User: What is the target, and where is the site?

Reply: It is thiosulfate sulfurtransferase like domain containing 1, from placental mammals. The site spans a helix, the loop leading into it and a stretch near the N-terminus.

User: The target sequence is: MAGGPFAPSSASTVSLPELRSLLTSGRARLFDVRSREEAAAGTIPGAVNIPVSELESALQMEPAAFQALYRAEKPKQEDENLVFFCQMGKRGFQATQLARRLGYTGARNYAGAYKEWFEKEG

The starting 94-residue minibinder is: MRRRQIERLLRRFRRILDRNEGLQRRMAAWVEDNGIEVPLEPDEENEEVGNLVFNFILLAVIQRYGSPEVRARFAGPYREIRALYEELERIRRQ

Predicted structure:
Amino acid sequence: MAGGPFAPSSASTVSLPELRSLLTSGRARLFDVRSREEAAAGTIPGAVNIPVSELESALQMEPAAFQALYRAEKPKQEDENLVFFCQMGKRGFQATQLARRLGYTGARNYAGAYKEWFEKEG
Amino acid sequence: MRRRQIERLLRRFRRILDRNEGLQRRMAAWVEDNGIEVPLEPDEENEEVGNLVFNFILLAVIQRYGSPEVRARFAGPYREIRALYEELERIRRQ
Repeated sequence: MAGGPFAPSSASTVSLPELRSLLTSGRARLFDVRSREEAAAGTIPGAVNIPVSELESALQMEPAAFQALYRAEKPKQEDENLVFFCQMGKRGFQATQLARRLGYTGARNYAGAYKEWFEKEG
Repeated sequence: MRRRQIERLLRRFRRILDRNEGLQRRMAAWVEDNGIEVPLEPDEENEEVGNLVFNFILLAVIQRYGSPEVRARFAGPYREIRALYEELERIRRQ
């Protein structure tokens, strides 16, 4: 039985151990909201890079356009475990807030961000 | 001079985060779980300064909207990070 009677379907943040579990099981989609330059220098395996400045447009564009631009399937609003992260946590928090505002209620924030990932996994 | 002051301030910020493992995650979780929308901030030239301001804003939101128990949970880090934010603003006005 999850938390109280009004608990959400999933927690808003993702810890590093949970992120590892989600990636191993293939149950998450990862979005690196850093700049293209930052992502090109290294990212979390499997992440799709969508700079935070483009995220609103990206989530509102037609699926075919999203596929062409980001070379990945556009997430559906009902998808769970849409995990956003950046370098230090601010942009990932903003991205999660934005995605939820656009109806992506399965959006989650990897608050430890790439700094944590690099230090502990890289 | 100003650069050195900010570098010293950021070293203090890192020490606070080291003593409070997972602080940013716990703050973000609480704010996000409670559906509180935090306004976008202007980009900072120094990303770590931006992260300090971000941590201050989340803690301030928690102090404004949290229950007495929640406010107490974050009170220590709030006081420390508020002091750094205030010092940052004094440096910027020089």

How are variants judged?

Reply: Each is compared with the template, the best design so far. All structures and binding changes are computed predictions, not measurements.

User: Would the alanine 29 to glutamine variant outcompete the template?

Reply: Yes, it is predicted to. On the binder's second helix, Ala29 only rests against target Thr13. Gln29 keeps that contact, hydrogen bonds to Thr13 and makes a backbone hydrogen bond to target Ser12. Binder Arg25 also gains contact with Thr13, and binder Glu32 a bond to Ser12. A polar side chain seems to suit this hydroxyl-rich loop. The swap joins the template.

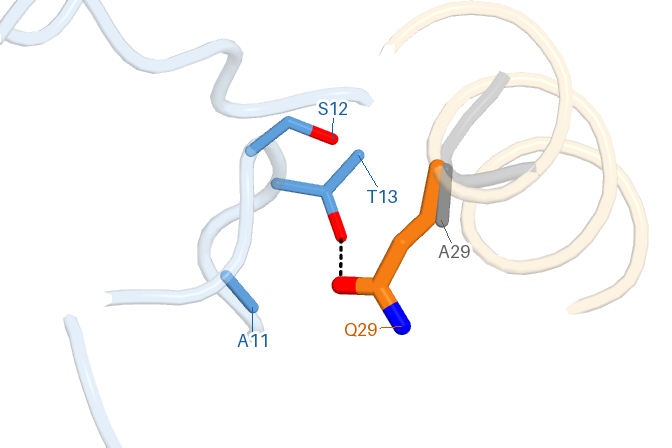
Alanine 29 to glutamine, with the old side chain gray, the new one orange, and target Ala11, Ser12 and Thr13 blue. Throughout, dashed lines are the polar contacts of just the one model drawn; the discussion ignores those that don't recur across predictions.

User: Is valine 38 to glutamine likely to make the binder stickier?

Reply: No, it is expected to be less sticky. Val38, in a binder loop, lies against target Phe93, whereas glutamine only grazes target Gln97. Losing nonpolar contact with the ring probably explains the drop. Valine stays.

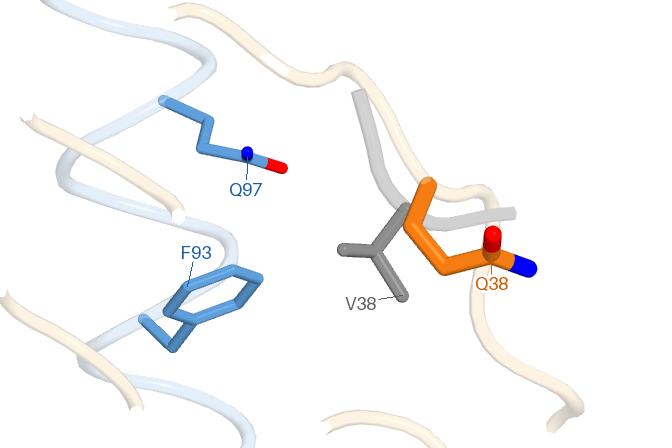
Valine 38 to glutamine, with target Phe93 and Gln97.

User: Gain, loss or no change from aspartate 33 to leucine?

Reply: A predicted loss. Asp33, on the second helix, hydrogen bonds to target Ser12, which leucine's side chain cannot do. Binder Gln29 also loses its bonds to target Ser12 and Thr13, and binder Arg25 its contact with Thr13. Aspartate may steady this whole polar patch, and it stays.

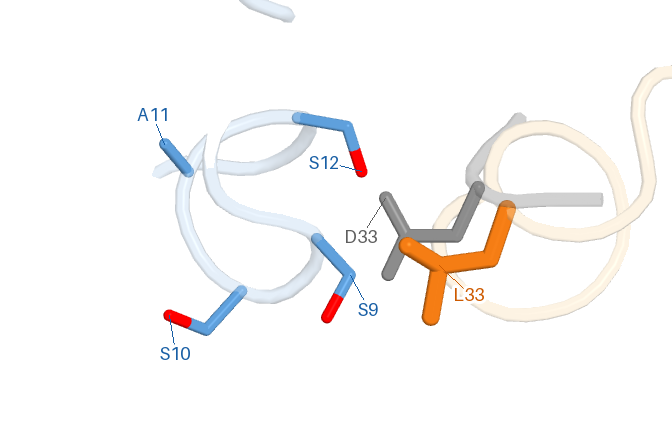
Aspartate 33 to leucine, with target Ser9 through Ser12.

User: I'm thinking about phenylalanine 54 to serine. Worth it?

Reply: Probably not; binding is predicted to fall sharply. Phe54, on the third helix, sits against target Gly89, Lys90 and Phe93. The serine variant cannot be placed reliably on the target, so its contacts are unknown, but a small polar group presumably cannot cover that surface.

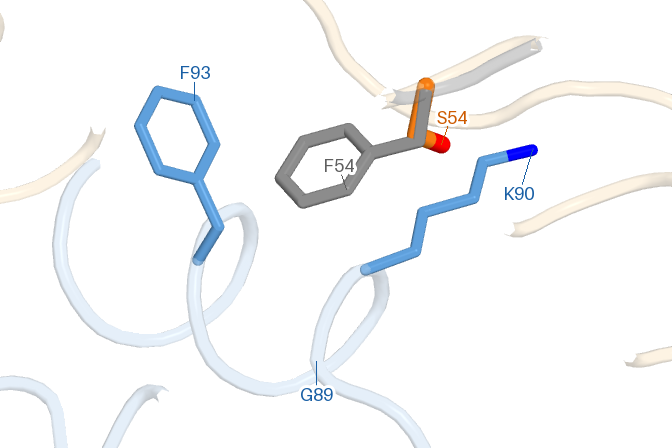
Phenylalanine 54 to serine, laid onto the earlier design's pose, with target Gly89, Lys90 and Phe93.

User: Is the leucine 58 to phenylalanine variant a stronger binder?

Reply: No, it is modelled as far weaker. Leu58, also on the third helix, touches target Phe93. With phenylalanine, no dependable arrangement of the complex emerges. The larger, rigid ring may crowd a spot that leucine fits.

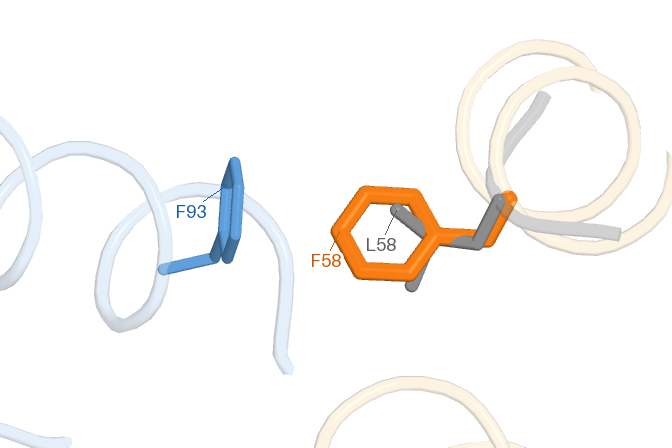
Leucine 58 to phenylalanine, with target Phe93.

User: Would the phenylalanine 54 to threonine variant outcompete the template?

Reply: No, it is predicted to lose by a wide margin. Where phenylalanine covers target Gly89, Lys90 and Phe93, threonine leaves the binder's placement uncertain. Like serine, it is probably too small and polar. The template keeps both Phe54 and Leu58.

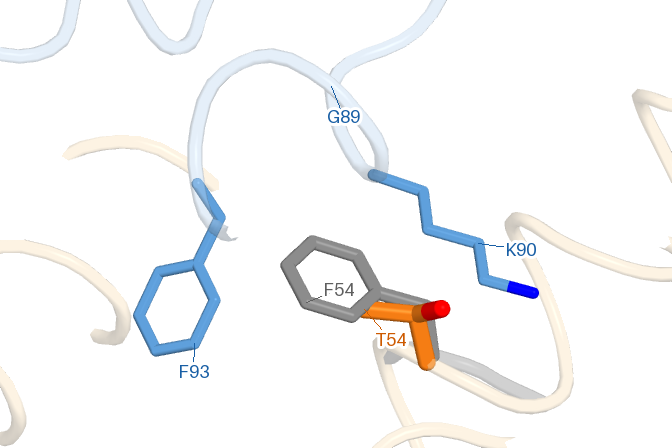
Phenylalanine 54 to threonine, with target Gly89, Lys90 and Phe93.

User: Is glutamate 41 to proline likely to make the binder stickier?

Reply: Yes, it is expected to be stickier. Either residue at this loop position makes a backbone hydrogen bond to target Lys90, so the contacts do not explain the gain. Proline restricts the backbone and might hold the loop in a useful shape. Pro41 enters the template.

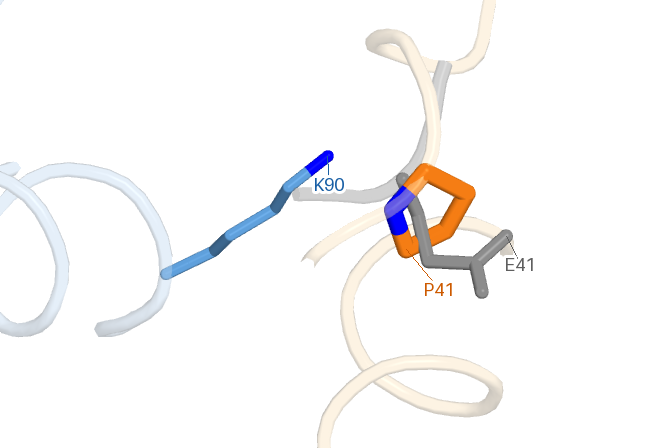
Glutamate 41 to proline, with target Lys90.

User: Gain, loss or no change from glutamate 32 to leucine?

Reply: A large predicted gain. Glu32, on the second helix, hydrogen bonds to target Ser12 and Asn109 and lies against Phe93 and Asn109. Leucine gives up those bonds and nestles among target Ser12, Phe93, Thr96 and Gln97. Burying a charge is costly, so a nonpolar side chain probably suits this spot beside the ring better. Leu32 is carried forward.

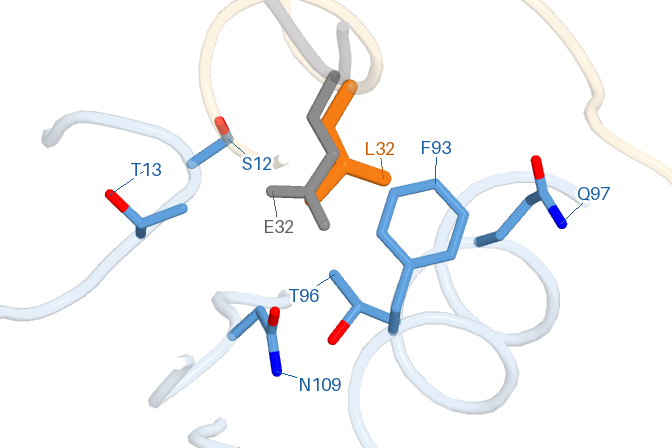
Glutamate 32 to leucine, with target Ser12, Phe93, Thr96, Gln97 and Asn109.

User: I'm considering asparagine 51 to serine. Worth it?

Reply: Not for binding; no real change is expected. Both side chains reach target Met88 from the third helix, so the shorter one apparently suffices. The template keeps asparagine.

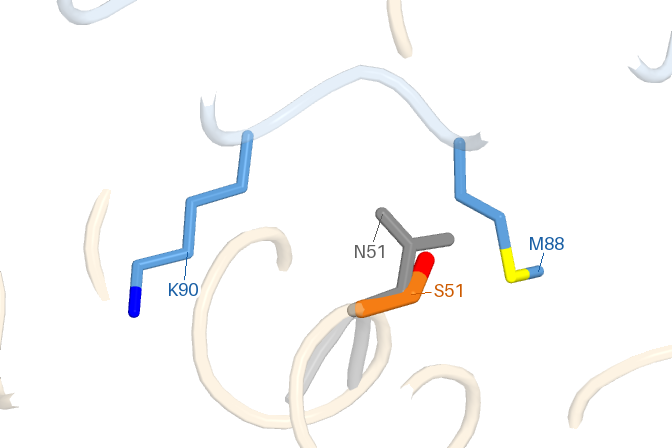
Asparagine 51 to serine, with target Met88 and Lys90.

User: Is the glutamate 48 to tyrosine variant a stronger binder?

Reply: No, it is predicted to bind about as well. Either residue touches target Met88 from the third helix. Binder Asn51 gains a hydrogen bond to the Met88 backbone, while binder Glu47 loses its contact with target Gln87 and its salt bridge to target Arg91. These shifts may cancel out, and Glu48 stays.

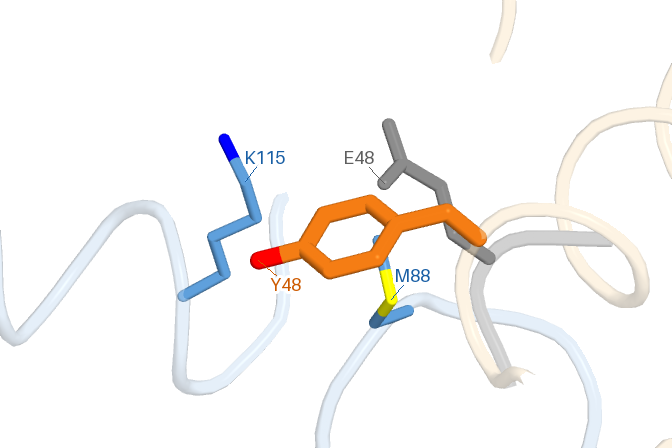
Glutamate 48 to tyrosine, with target Met88 and Lys115.

User: Would the arginine 15 to glutamate variant outcompete the template?

Reply: Plausibly not; they are modelled as evenly matched. Neither residue makes lasting contact with the target from the first helix, which is probably why reversing the charge matters little. Arg15 remains.

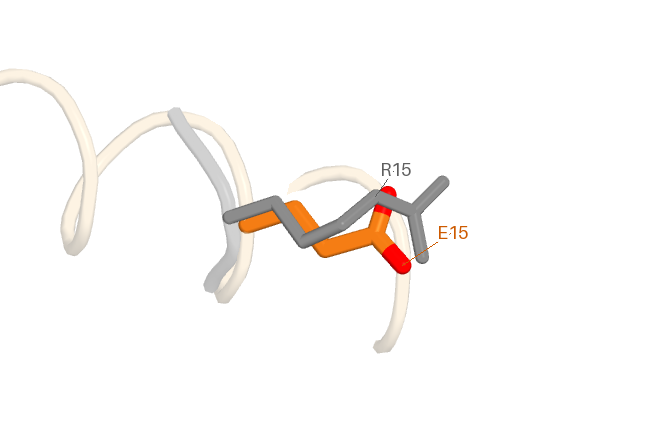
Arginine 15 to glutamate, with no target residue near enough to draw.

User: Is glutamine 29 to serine likely to make the binder stickier?

Reply: No, predicted binding is about unchanged. Serine lacks glutamine's packing against target Thr13 and the backbone bond to target Ser12, but still hydrogen bonds to Thr13. That bond, absent with alanine, may be what counts here. Gln29 stays.

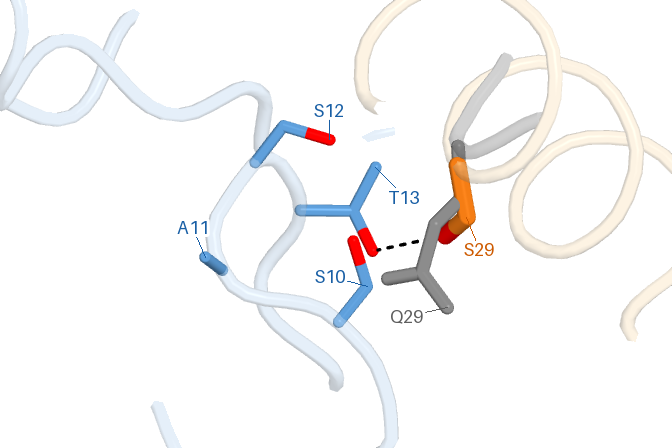
Glutamine 29 to serine, with target Ser10 through Thr13.

User: Gain, loss or no change from phenylalanine 54 to leucine?

Reply: A computed loss. Leucine still meets target Lys90 and Phe93 but misses Gly89. Binder Arg25, Val31 and Leu40 also lose contact with target Ala111, Phe93 and Lys90, respectively. Being nonpolar seems insufficient without the broad ring, so Phe54 stays.

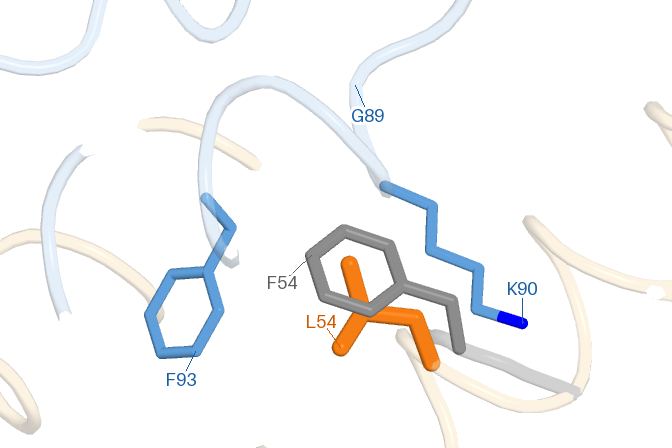
Phenylalanine 54 to leucine, with target Gly89, Lys90 and Phe93.

User: How about glutamate 37 to serine? Worth it?

Reply: Not for binding, which is expected to hold steady. In the binder's loop, Glu37 leans on target Gln97 and forms a salt bridge with target Arg101. Serine only brushes Gln97, suggesting the bridge adds little, as is common near solvent. Glutamate remains.

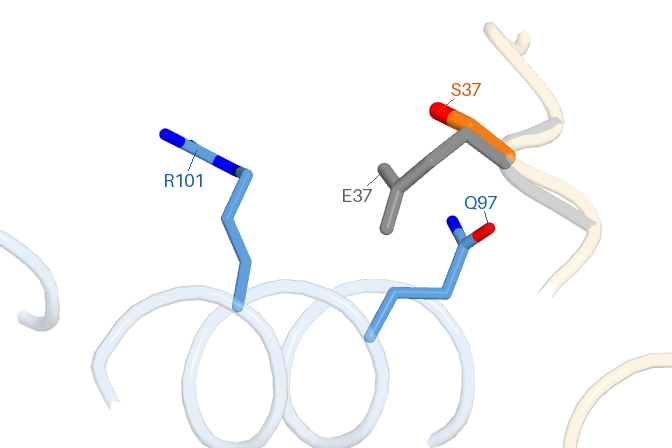
Glutamate 37 to serine, with target Gln97 and Arg101.

User: Is the phenylalanine 54 to valine variant a stronger binder?

Reply: No, it is predicted to be weaker. Valine retains target Lys90 but loses Gly89 and Phe93, and binder Arg25 loses target Ala111. It appears too short to span the patch, so the template is unchanged.

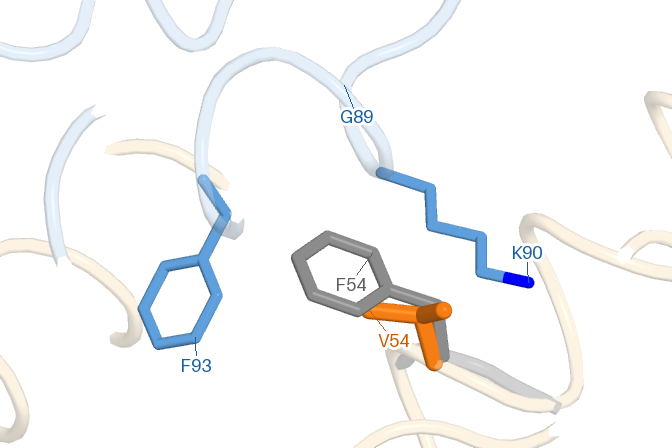
Phenylalanine 54 to valine, with target Gly89, Lys90 and Phe93.

User: Would the glutamate 37 to tyrosine variant outcompete the template?

Reply: Plausibly not; the prediction puts them about level. Tyrosine keeps the contact with target Gln97 and lies against Arg101 in place of the salt bridge. With serine also tolerated, this position seems permissive. Glu37 stays.

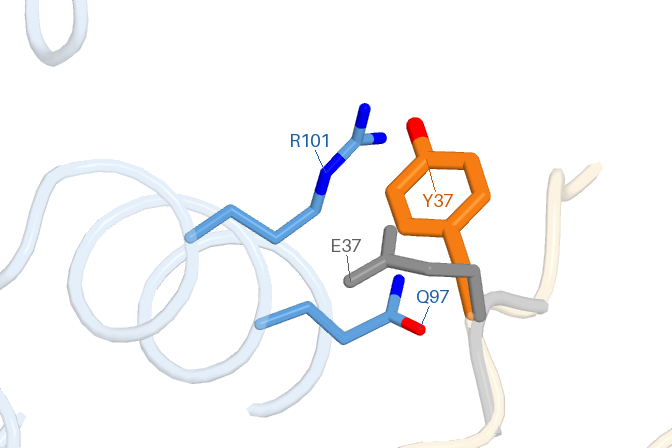
Glutamate 37 to tyrosine, with target Gln97 and Arg101.

User: Which design is best overall?

Reply: The one combining alanine 29 to glutamine, glutamate 41 to proline and glutamate 32 to leucine, which is predicted to bind far better than the start through a confidently modelled interface.

Its sequence is: MRRRQIERLLRRFRRILDRNEGLQRRMAQWVLDNGIEVPLPPDEENEEVGNLVFNFILLAVIQRYGSPEVRARFAGPYREIRALYEELERIRRQ

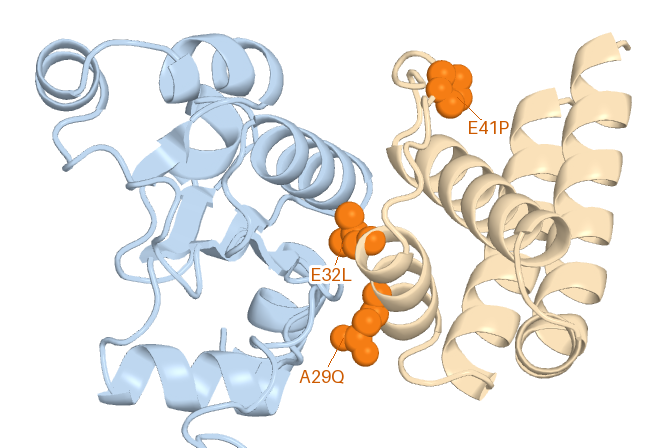
The final complex, with the target pale blue, the binder pale orange and side chains that differ from the start as orange spheres.

User: What does this target want from a binder?

Reply: The predictions favor a fitted nonpolar cluster around target Phe93, with leucine at binder positions 32 and 58, valine at 38 and phenylalanine at 54. Beside it, they favor hydrogen bonding partners for target Ser12 and Thr13: aspartate at binder position 33, and glutamine or serine at 29. Proline is preferred to glutamate at loop position 41, while positions 15, 37, 48 and 51 tolerate the swaps tried.

They argue against charged or polar side chains within the cluster, anything smaller than phenylalanine at 54, a bulky ring at 58, and a nonpolar replacement for Asp33.